# Reshaping a nanobody against a Paenibacillus metallophosphoesterase family protein

An aspartate stood out among the largely hydrophobic strand residues of the site on this target, a metallophosphoesterase family protein from Paenibacillus. The starting nanobody laid its CDR3 loop along the strand carrying that aspartate and hydrogen-bonded to it through its backbone, while CDR1 and CDR2 touched nonpolar side chains nearby.

Target sequence: MTGRAGKPNRMSEEEYIGELQKLLRRNPDVLMLHQGPDVPAFGLPGHAGIRRELSAGPPLLLCCGHVHWDRPMAELDNGTQVINTDGRVLVFAAAELD

Starting nanobody: EVQLLESGGGLVQAGDSLRLSCAASGRTSSLLAMGWFRQAPGKEREFVAAIILIVDITYYADSVKGRFTISRDNAKNTVYLQMNSLKPEDTAIYYCAAHKFGEAVRLYDADGVNYWGQGTQVTVSS

Predicted complex (target, then binder):
């Protein structure tokens, strides 16, 4: 038996995007997510569904991590600035939250 | 809790400069951003400028872009607002504002501010 039976510990993609949509409806200027978008224009890896959701709305500042980027920041087509905090701010944010 | 203490306000003539300071004390490690709002007589508090403390990204109201600069010192507990080319329309009480870390933070809206200073008067005569 895995840790998934009767107590799902991980969100499906649909559930995760749904929670992101709830946060976006609050019209944030700064959003903090564990996982961030890809940025194909610069070859930066990430989640395409998150990119689509962010690009559909007004620009904001996103702090995220999880995936390594060879640069700390990138801008989406709608003007959203993405800060990749992997190895930089994630350590700081985890210490502050714990 | 965080306490914010502003200084640097005063009476100046149009075209002059002023520098406002805001020192934060208390649980300052909980802060994501600091900034400034202002309130002219008979008006609502309006956004002026903000800085994201972890990366020094800055934001400005359109009415002050190019004239005002927000910055902070290396200690990261004090922010400054350098106000150049002041106009009579800049006359207001200037309030330091601070935002806590959160999943979704609103910088431009006074309702998104977690901590306020007491305000410092800036008066610009023509």
């Amino acid at each position: 038996m895995t840790g998934r039976a009767g107590k799902p510990n991980r969100m499906s993609e649909e559930e995760y995007i749904g929670e992101l949509q709830k946060l976006l409806r609050r019209n944030p200027d700064v959003l903090m997510l564990h996982q961030g978008p890809d940025v194909p224009a610069f070859g930066l890896p990430g989640h395409a569904g998150i990119r689509r959701e962010l690009s559909a709305g007004p620009p904001l500042l996103l702090c995220c991590g999880h995936v390594h980027w060879d640069r700390p920041m990138a801008e989406l087509d709608n003007g959203t600035q993405v800060i990749n905090t992997d190895g930089r701010v994630l350590v700081f944010a985890a210490a502050e939250l714990d | 809790e965080v306490q914010l203490l502003e200084s640097g306000g005063g009476l100046v003539q149009a075209g002059d400069s002023l520098r406002l300071s805001c020192a934060a004390s208390g649980r300052t490690s909980s802060l994501l951003a600091m900034g400034w709002f202002r309130q002219a007589p008979g008006k609502e508090r309006e956004f002026v400028a903000a800085i994201i403390l972890i990366v020094d990204i800055t934001y400005y109201a359109d009415s002050v872009k190019g004239r005002f600069t927000i910055s902070r010192d290396n200690a990261k507990n004090t922010v400054y607002l350098q106000m150049n080319s002041l106009k009579p329309e800049d006359t207001a009480i200037y309030y330091c504002a601070a935002h806590k870390f959160g999943e979704a933070v609103r910088l431009y809206d006074a309702d998104g501010v977690n901590y306020w200073g007491q305000g410092t008067q800036v008066t610009v005569s023509s």

All structures and binding outcomes here were computed, and none was tested by experiment. Residues are numbered sequentially along each chain, not by an antibody scheme. Every mutation was made in the nanobody, on the best design so far, called the baseline.

## Round 1: A104->S

This round examined A104->S in CDR3, where alanine rested against target P28. Predicted binding was diminished, and the variant could not be placed reliably. A hydroxyl probably suited the nonpolar proline ring less well than a plain methyl group.

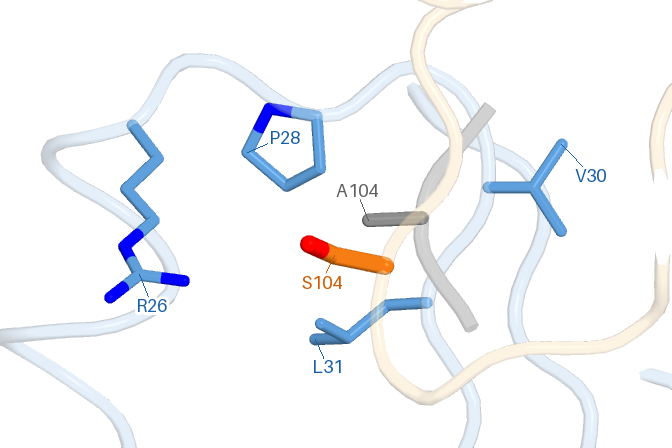
A104->S near target R26, P28, V30 and L31, with the old side chain gray, the new one orange and the target's residues blue. In every panel, a dashed line is a polar contact in that particular model; the discussion ignores those that don't recur across predictions.

## Round 2: V105->K

V105->K replaced a CDR3 valine whose backbone paired with that of target D29 and V30. The computed verdict was reduced binding, with no dependable pose. Valine favors an extended backbone, and a flexible, charged lysine may have supported that pairing poorly.

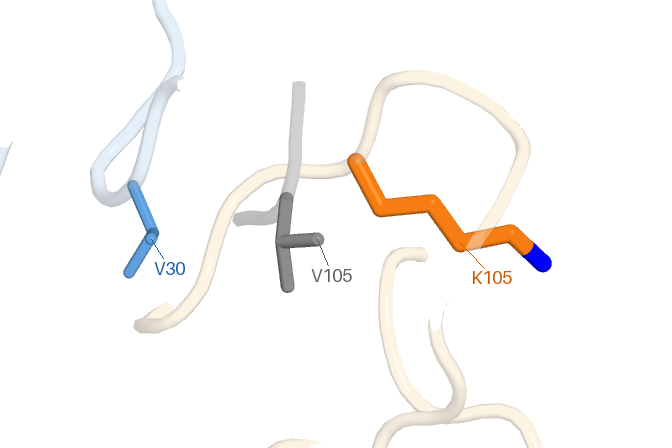
V105->K overlaid on the earlier design's pose, beside target V30.

## Round 3: G102->Q/E103->R

In CDR3, G102 grazed target M32, while E103 lay against target L23 and bonded backbone to backbone with M32. Introduced into the baseline, G102->Q/E103->R produced a predicted gain in binding, and both mutations were carried forward.

The contacts stayed the same, so they did not explain the gain. Reversing the charge at 103 may have suited the nearby acidic target residues E96 and D98, but neither mutation was tested alone.

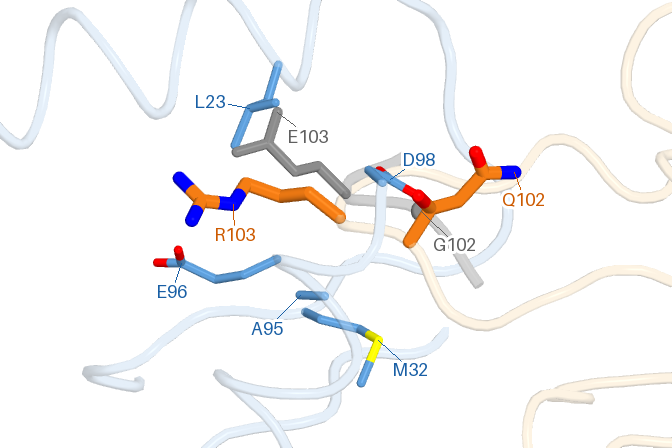
G102->Q/E103->R with target L23, M32, A95, E96 and D98.

## Round 4: F101->I

Next came F101->I, at a CDR3 phenylalanine that leaned on target M32. Modelled binding was enhanced, and the mutation joined the baseline. Isoleucine kept M32 and also reached target A94 and L97, suggesting that a branched aliphatic chain fitted this patch better than a flat ring.

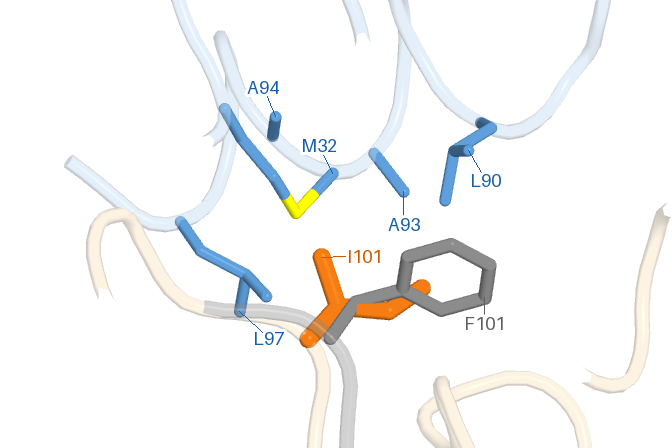
F101->I with target M32, L90, A93, A94 and L97.

## Round 5: R103->K/L107->F

Nanobody R103 touched target L23 and bonded to the M32 backbone, while L107 covered target D29 and V30 and made a backbone hydrogen bond to D29. The predicted verdict on R103->K/L107->F was reduced binding.

F107 preserved the leucine's contacts, and K103 kept its backbone bond but traded L23 for target L97. Nanobody I57 and A104 also parted from target L61 and P28, respectively. The fit may have loosened, through either mutation or both.

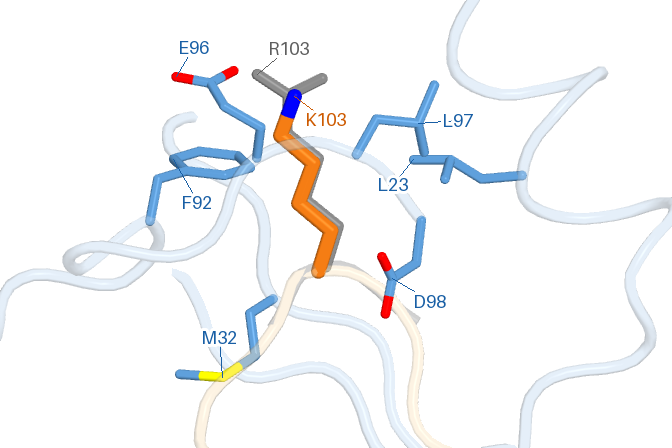
R103->K with target L23, M32, F92, E96, L97 and D98.

## Round 6: I101->S/V105->L

Nanobody I101 sat against target M32, A94 and L97, and V105 paired with the target strand. Placed in the baseline, I101->S/V105->L produced a large loss in predicted binding, and no credible pose emerged. Serine removed nonpolar surface and leucine lacked valine's branching next to the backbone; either could have mattered.

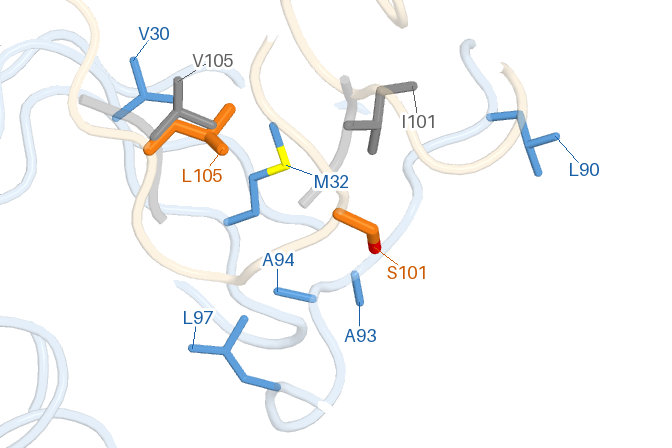
I101->S/V105->L with target V30, M32, L90, A93, A94 and L97.

## Round 7: V105->R

Here V105->R was examined, again at the valine bonded to target D29 and V30. Computed binding was greatly diminished, and the nanobody's placement became uncertain. As with lysine, a long, charged chain appeared ill suited to the strand pairing beside hydrophobic V30.

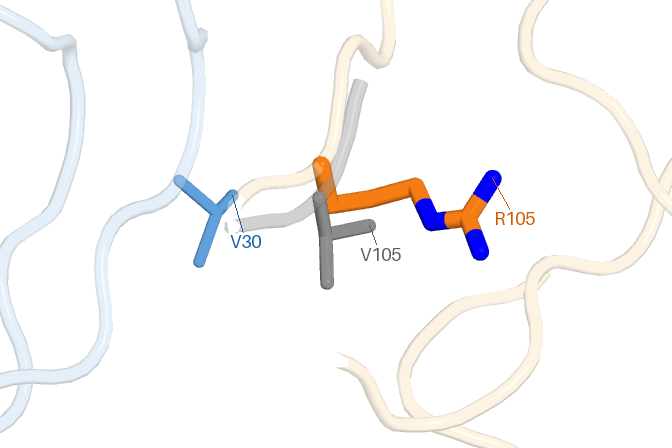
V105->R beside target V30.

## Round 8: I101->V/Y108->V

I101->V/Y108->V shortened the isoleucine touching target M32, A94 and L97, and replaced a CDR3 tyrosine that met target D29 through packing and a backbone hydrogen bond. The modelled verdict was reduced binding.

V101 kept M32 but exchanged A94 and L97 for target F92, and V108 only brushed D29. Nanobody L32 lost target M32, and L107 lost target V30. Together these losses probably outweighed a new hydrogen bond from nanobody R106 to the backbone of target N27.

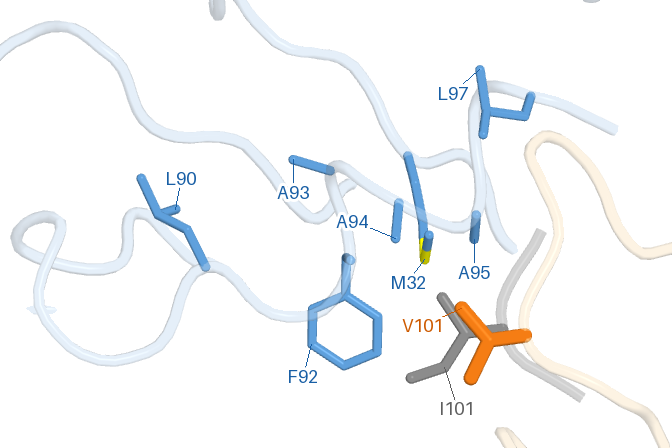
I101->V with target M32, L90, F92, A93, A94, A95 and L97.

## Round 9: L32->E/Y108->P

In the baseline, L32 of CDR1 contacted target V30 and M32, and Y108 held target D29. L32->E/Y108->P produced a large predicted loss in binding and left no trustworthy pose. Both were plausible causes: glutamate brought charge to a greasy patch, while proline restricts the backbone and has no amide hydrogen to donate.

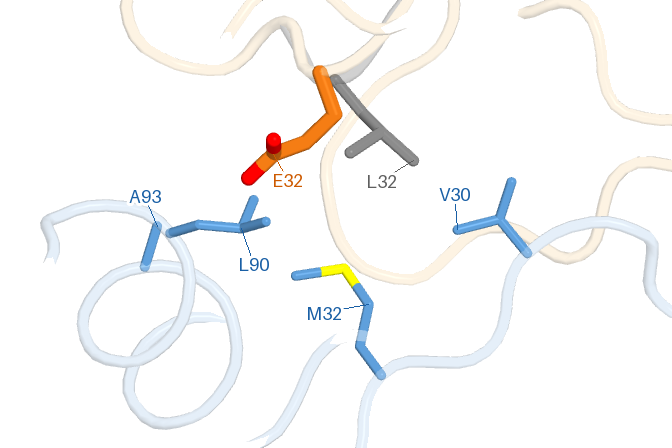
L32->E overlaid on the earlier design's pose, with target V30, M32, L90 and A93.

## Round 10: R106->W/L107->Y

This round examined R106->W/L107->Y, where the arginine lay against target N27 and the leucine against D29 and V30. Predicted binding was sharply diminished, and the complex could not be modelled with confidence. Adjacent bulky rings may have crowded the loop, though their separate effects remained unknown.

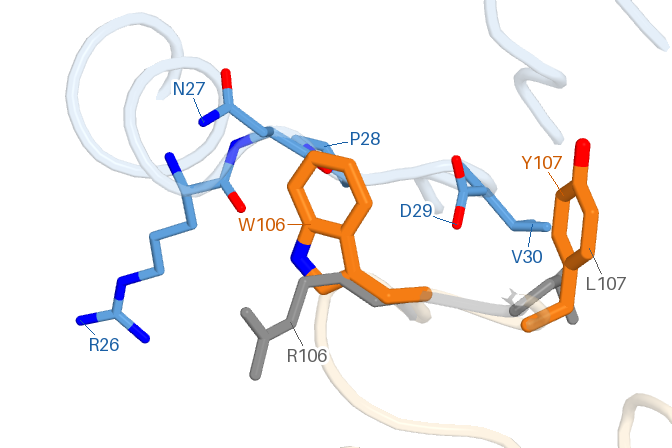
R106->W/L107->Y overlaid on the earlier design's pose, with target R26, N27, P28, D29 and V30.

## Round 11: R103->I

R103->I removed the arginine that touched target L23 and paired with the M32 backbone. The computed verdict was reduced binding. Isoleucine kept those contacts and added target M1 and L97, but nanobody A104 lost target P28. Extra nonpolar contact apparently could not make up for that shift or for the missing positive charge.

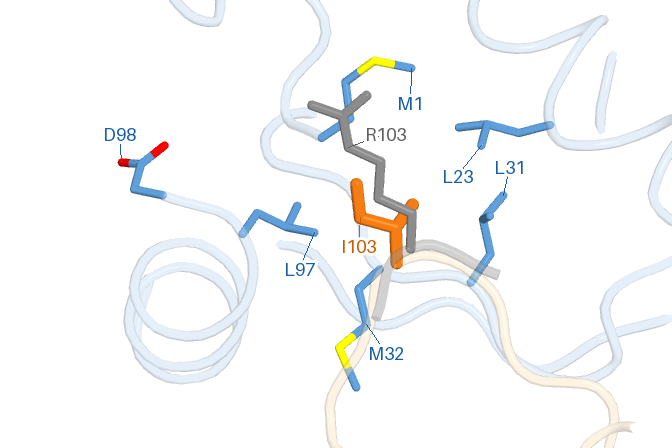
R103->I with target M1, L23, L31, M32, L97 and D98.

## Round 12: A104->I/L107->A

Nanobody A104 touched target P28, and L107 covered target D29 and V30. Introduced into the baseline, A104->I/L107->A produced a large loss in modelled binding, with no reliable pose. Trimming the leucine may have uncovered V30, although this round alone could not separate the mutations.

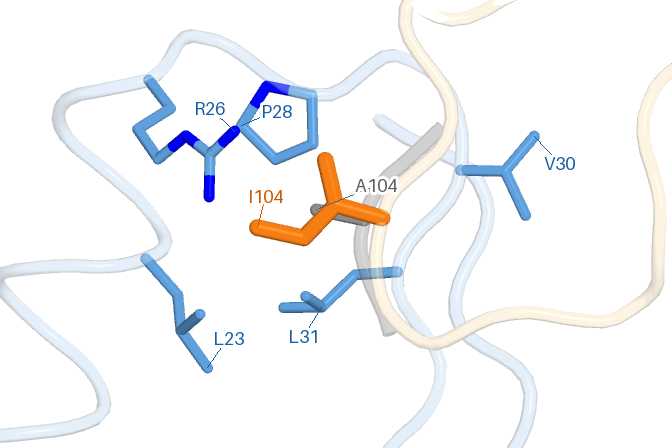
A104->I with target L23, R26, P28, V30 and L31.

## Round 13: L107->V

Here L107->V shortened that same leucine over target D29 and V30, with no accompanying change. Predicted binding was diminished. Valine retained the packing and backbone bond at D29 but lost V30, suggesting that this position needed a longer reach.

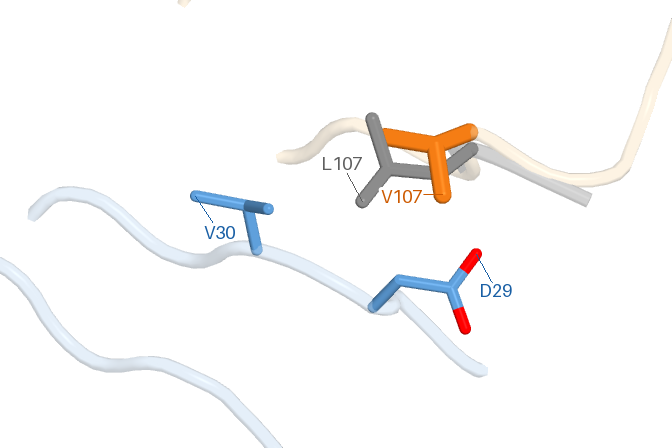
L107->V with target D29 and V30.

## Round 14: I57->W/Q102->T

I57 of CDR2 rested on target L61, and nanobody Q102 skimmed target M32 and L97. The predicted verdict on I57->W/Q102->T was reduced binding.

Tryptophan kept L61 and added target M73 and Q81, while threonine grazed only M32. Nanobody Y108 lost its backbone hydrogen bond to target D29, so the broader CDR2 contact may have come at the expense of CDR3's seating.

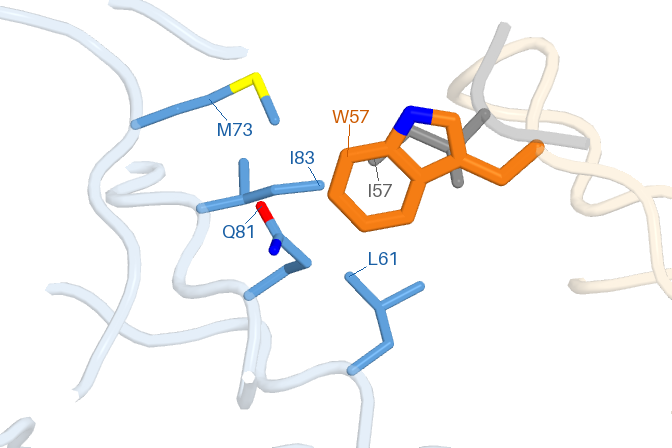
I57->W with target L61, M73, Q81 and I83.

## Round 15: L32->I/A104->I

Nanobody L32 lay against target V30 and M32, and A104 against target P28. Added to the baseline, L32->I/A104->I produced a gain in computed binding, and both mutations were kept.

I32 touched target M32 and L90, while I104 spanned target L23, R26 and P28. Nanobody R103 gained contact with target L31 and a further hydrogen bond to the M32 backbone, and V105 settled onto target V30. Better nonpolar filling probably tightened the interface, though neither mutation could be credited alone. I104 was evidently tolerable here, which pointed to L107->A as the likelier problem in round 12.

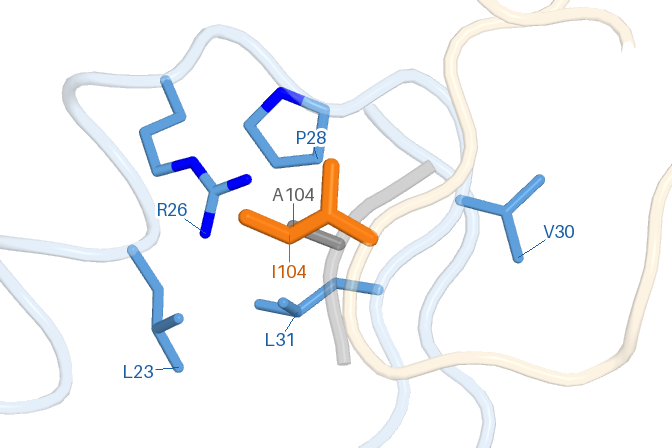
A104->I among target L23, R26, P28, V30 and L31.

## Round 16: L107->F/Y108->R

This round examined L107->F/Y108->R. Both old residues touched target D29 and bonded to it through their backbones, and the leucine also reached V30. Predicted binding was essentially unaffected, so the baseline stayed.

Those contacts survived and R108 added a salt bridge to D29, while nanobody R103 lost target L31. The changes may have offset each other, or the salt bridge may have been worth little.

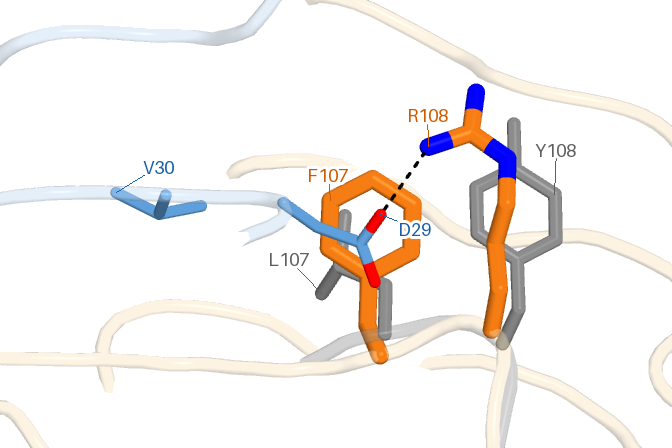
L107->F/Y108->R with target D29 and V30.

## The resulting design

The best design came from round 15 and carried L32->I/F101->I/G102->Q/E103->R/A104->I. Its predicted binding was far better than that of the starting nanobody, although confidence in the modelled interface was only moderate.

Final nanobody: EVQLLESGGGLVQAGDSLRLSCAASGRTSSLIAMGWFRQAPGKEREFVAAIILIVDITYYADSVKGRFTISRDNAKNTVYLQMNSLKPEDTAIYYCAAHKIQRIVRLYDADGVNYWGQGTQVTVSS

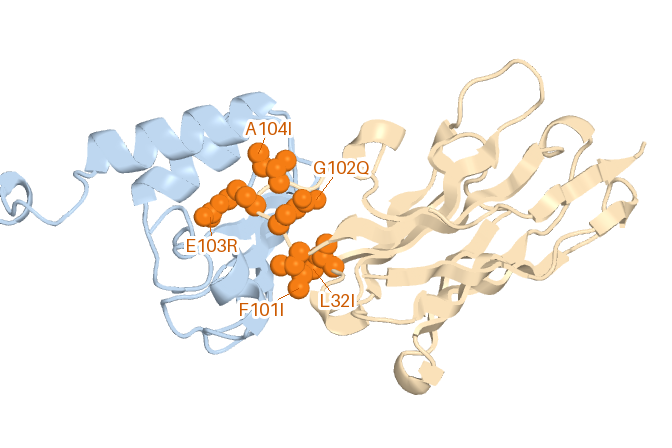
The whole final complex, with the target pale blue, the nanobody pale orange and the side chains that differ from the start as orange spheres.

## What this target wants from a binder

The predictions favored a CDR3 whose backbone bonded to target D29, V30 and M32 through nanobody positions 103, 105, 107 and 108. Around it, they favored branched hydrophobic side chains: isoleucines at 32 and 101 against target M32 and L90, and another at 104 against target L23, R26 and P28. In CDR2, the unchanged I52, I54 and V55 covered target L61, I83 and L90.

Among the residues tried, the best predictions had arginine at 103 and valine at 105. Position 107 called for a nonpolar side chain long enough to reach target V30, with leucine sufficient and phenylalanine tolerated in one pairing. Tyrosine or arginine at 108 maintained the hold on target D29.

The predictions argued against positive charge at 105, serine at 104 and shorter residues at 107. Less directly, paired mutations cautioned against charge at 32, smaller residues at 101, adjacent aromatic rings at 106 and 107, and valine or proline at 108. Added contacts were no sure gain when CDR3 lost part of its grip elsewhere.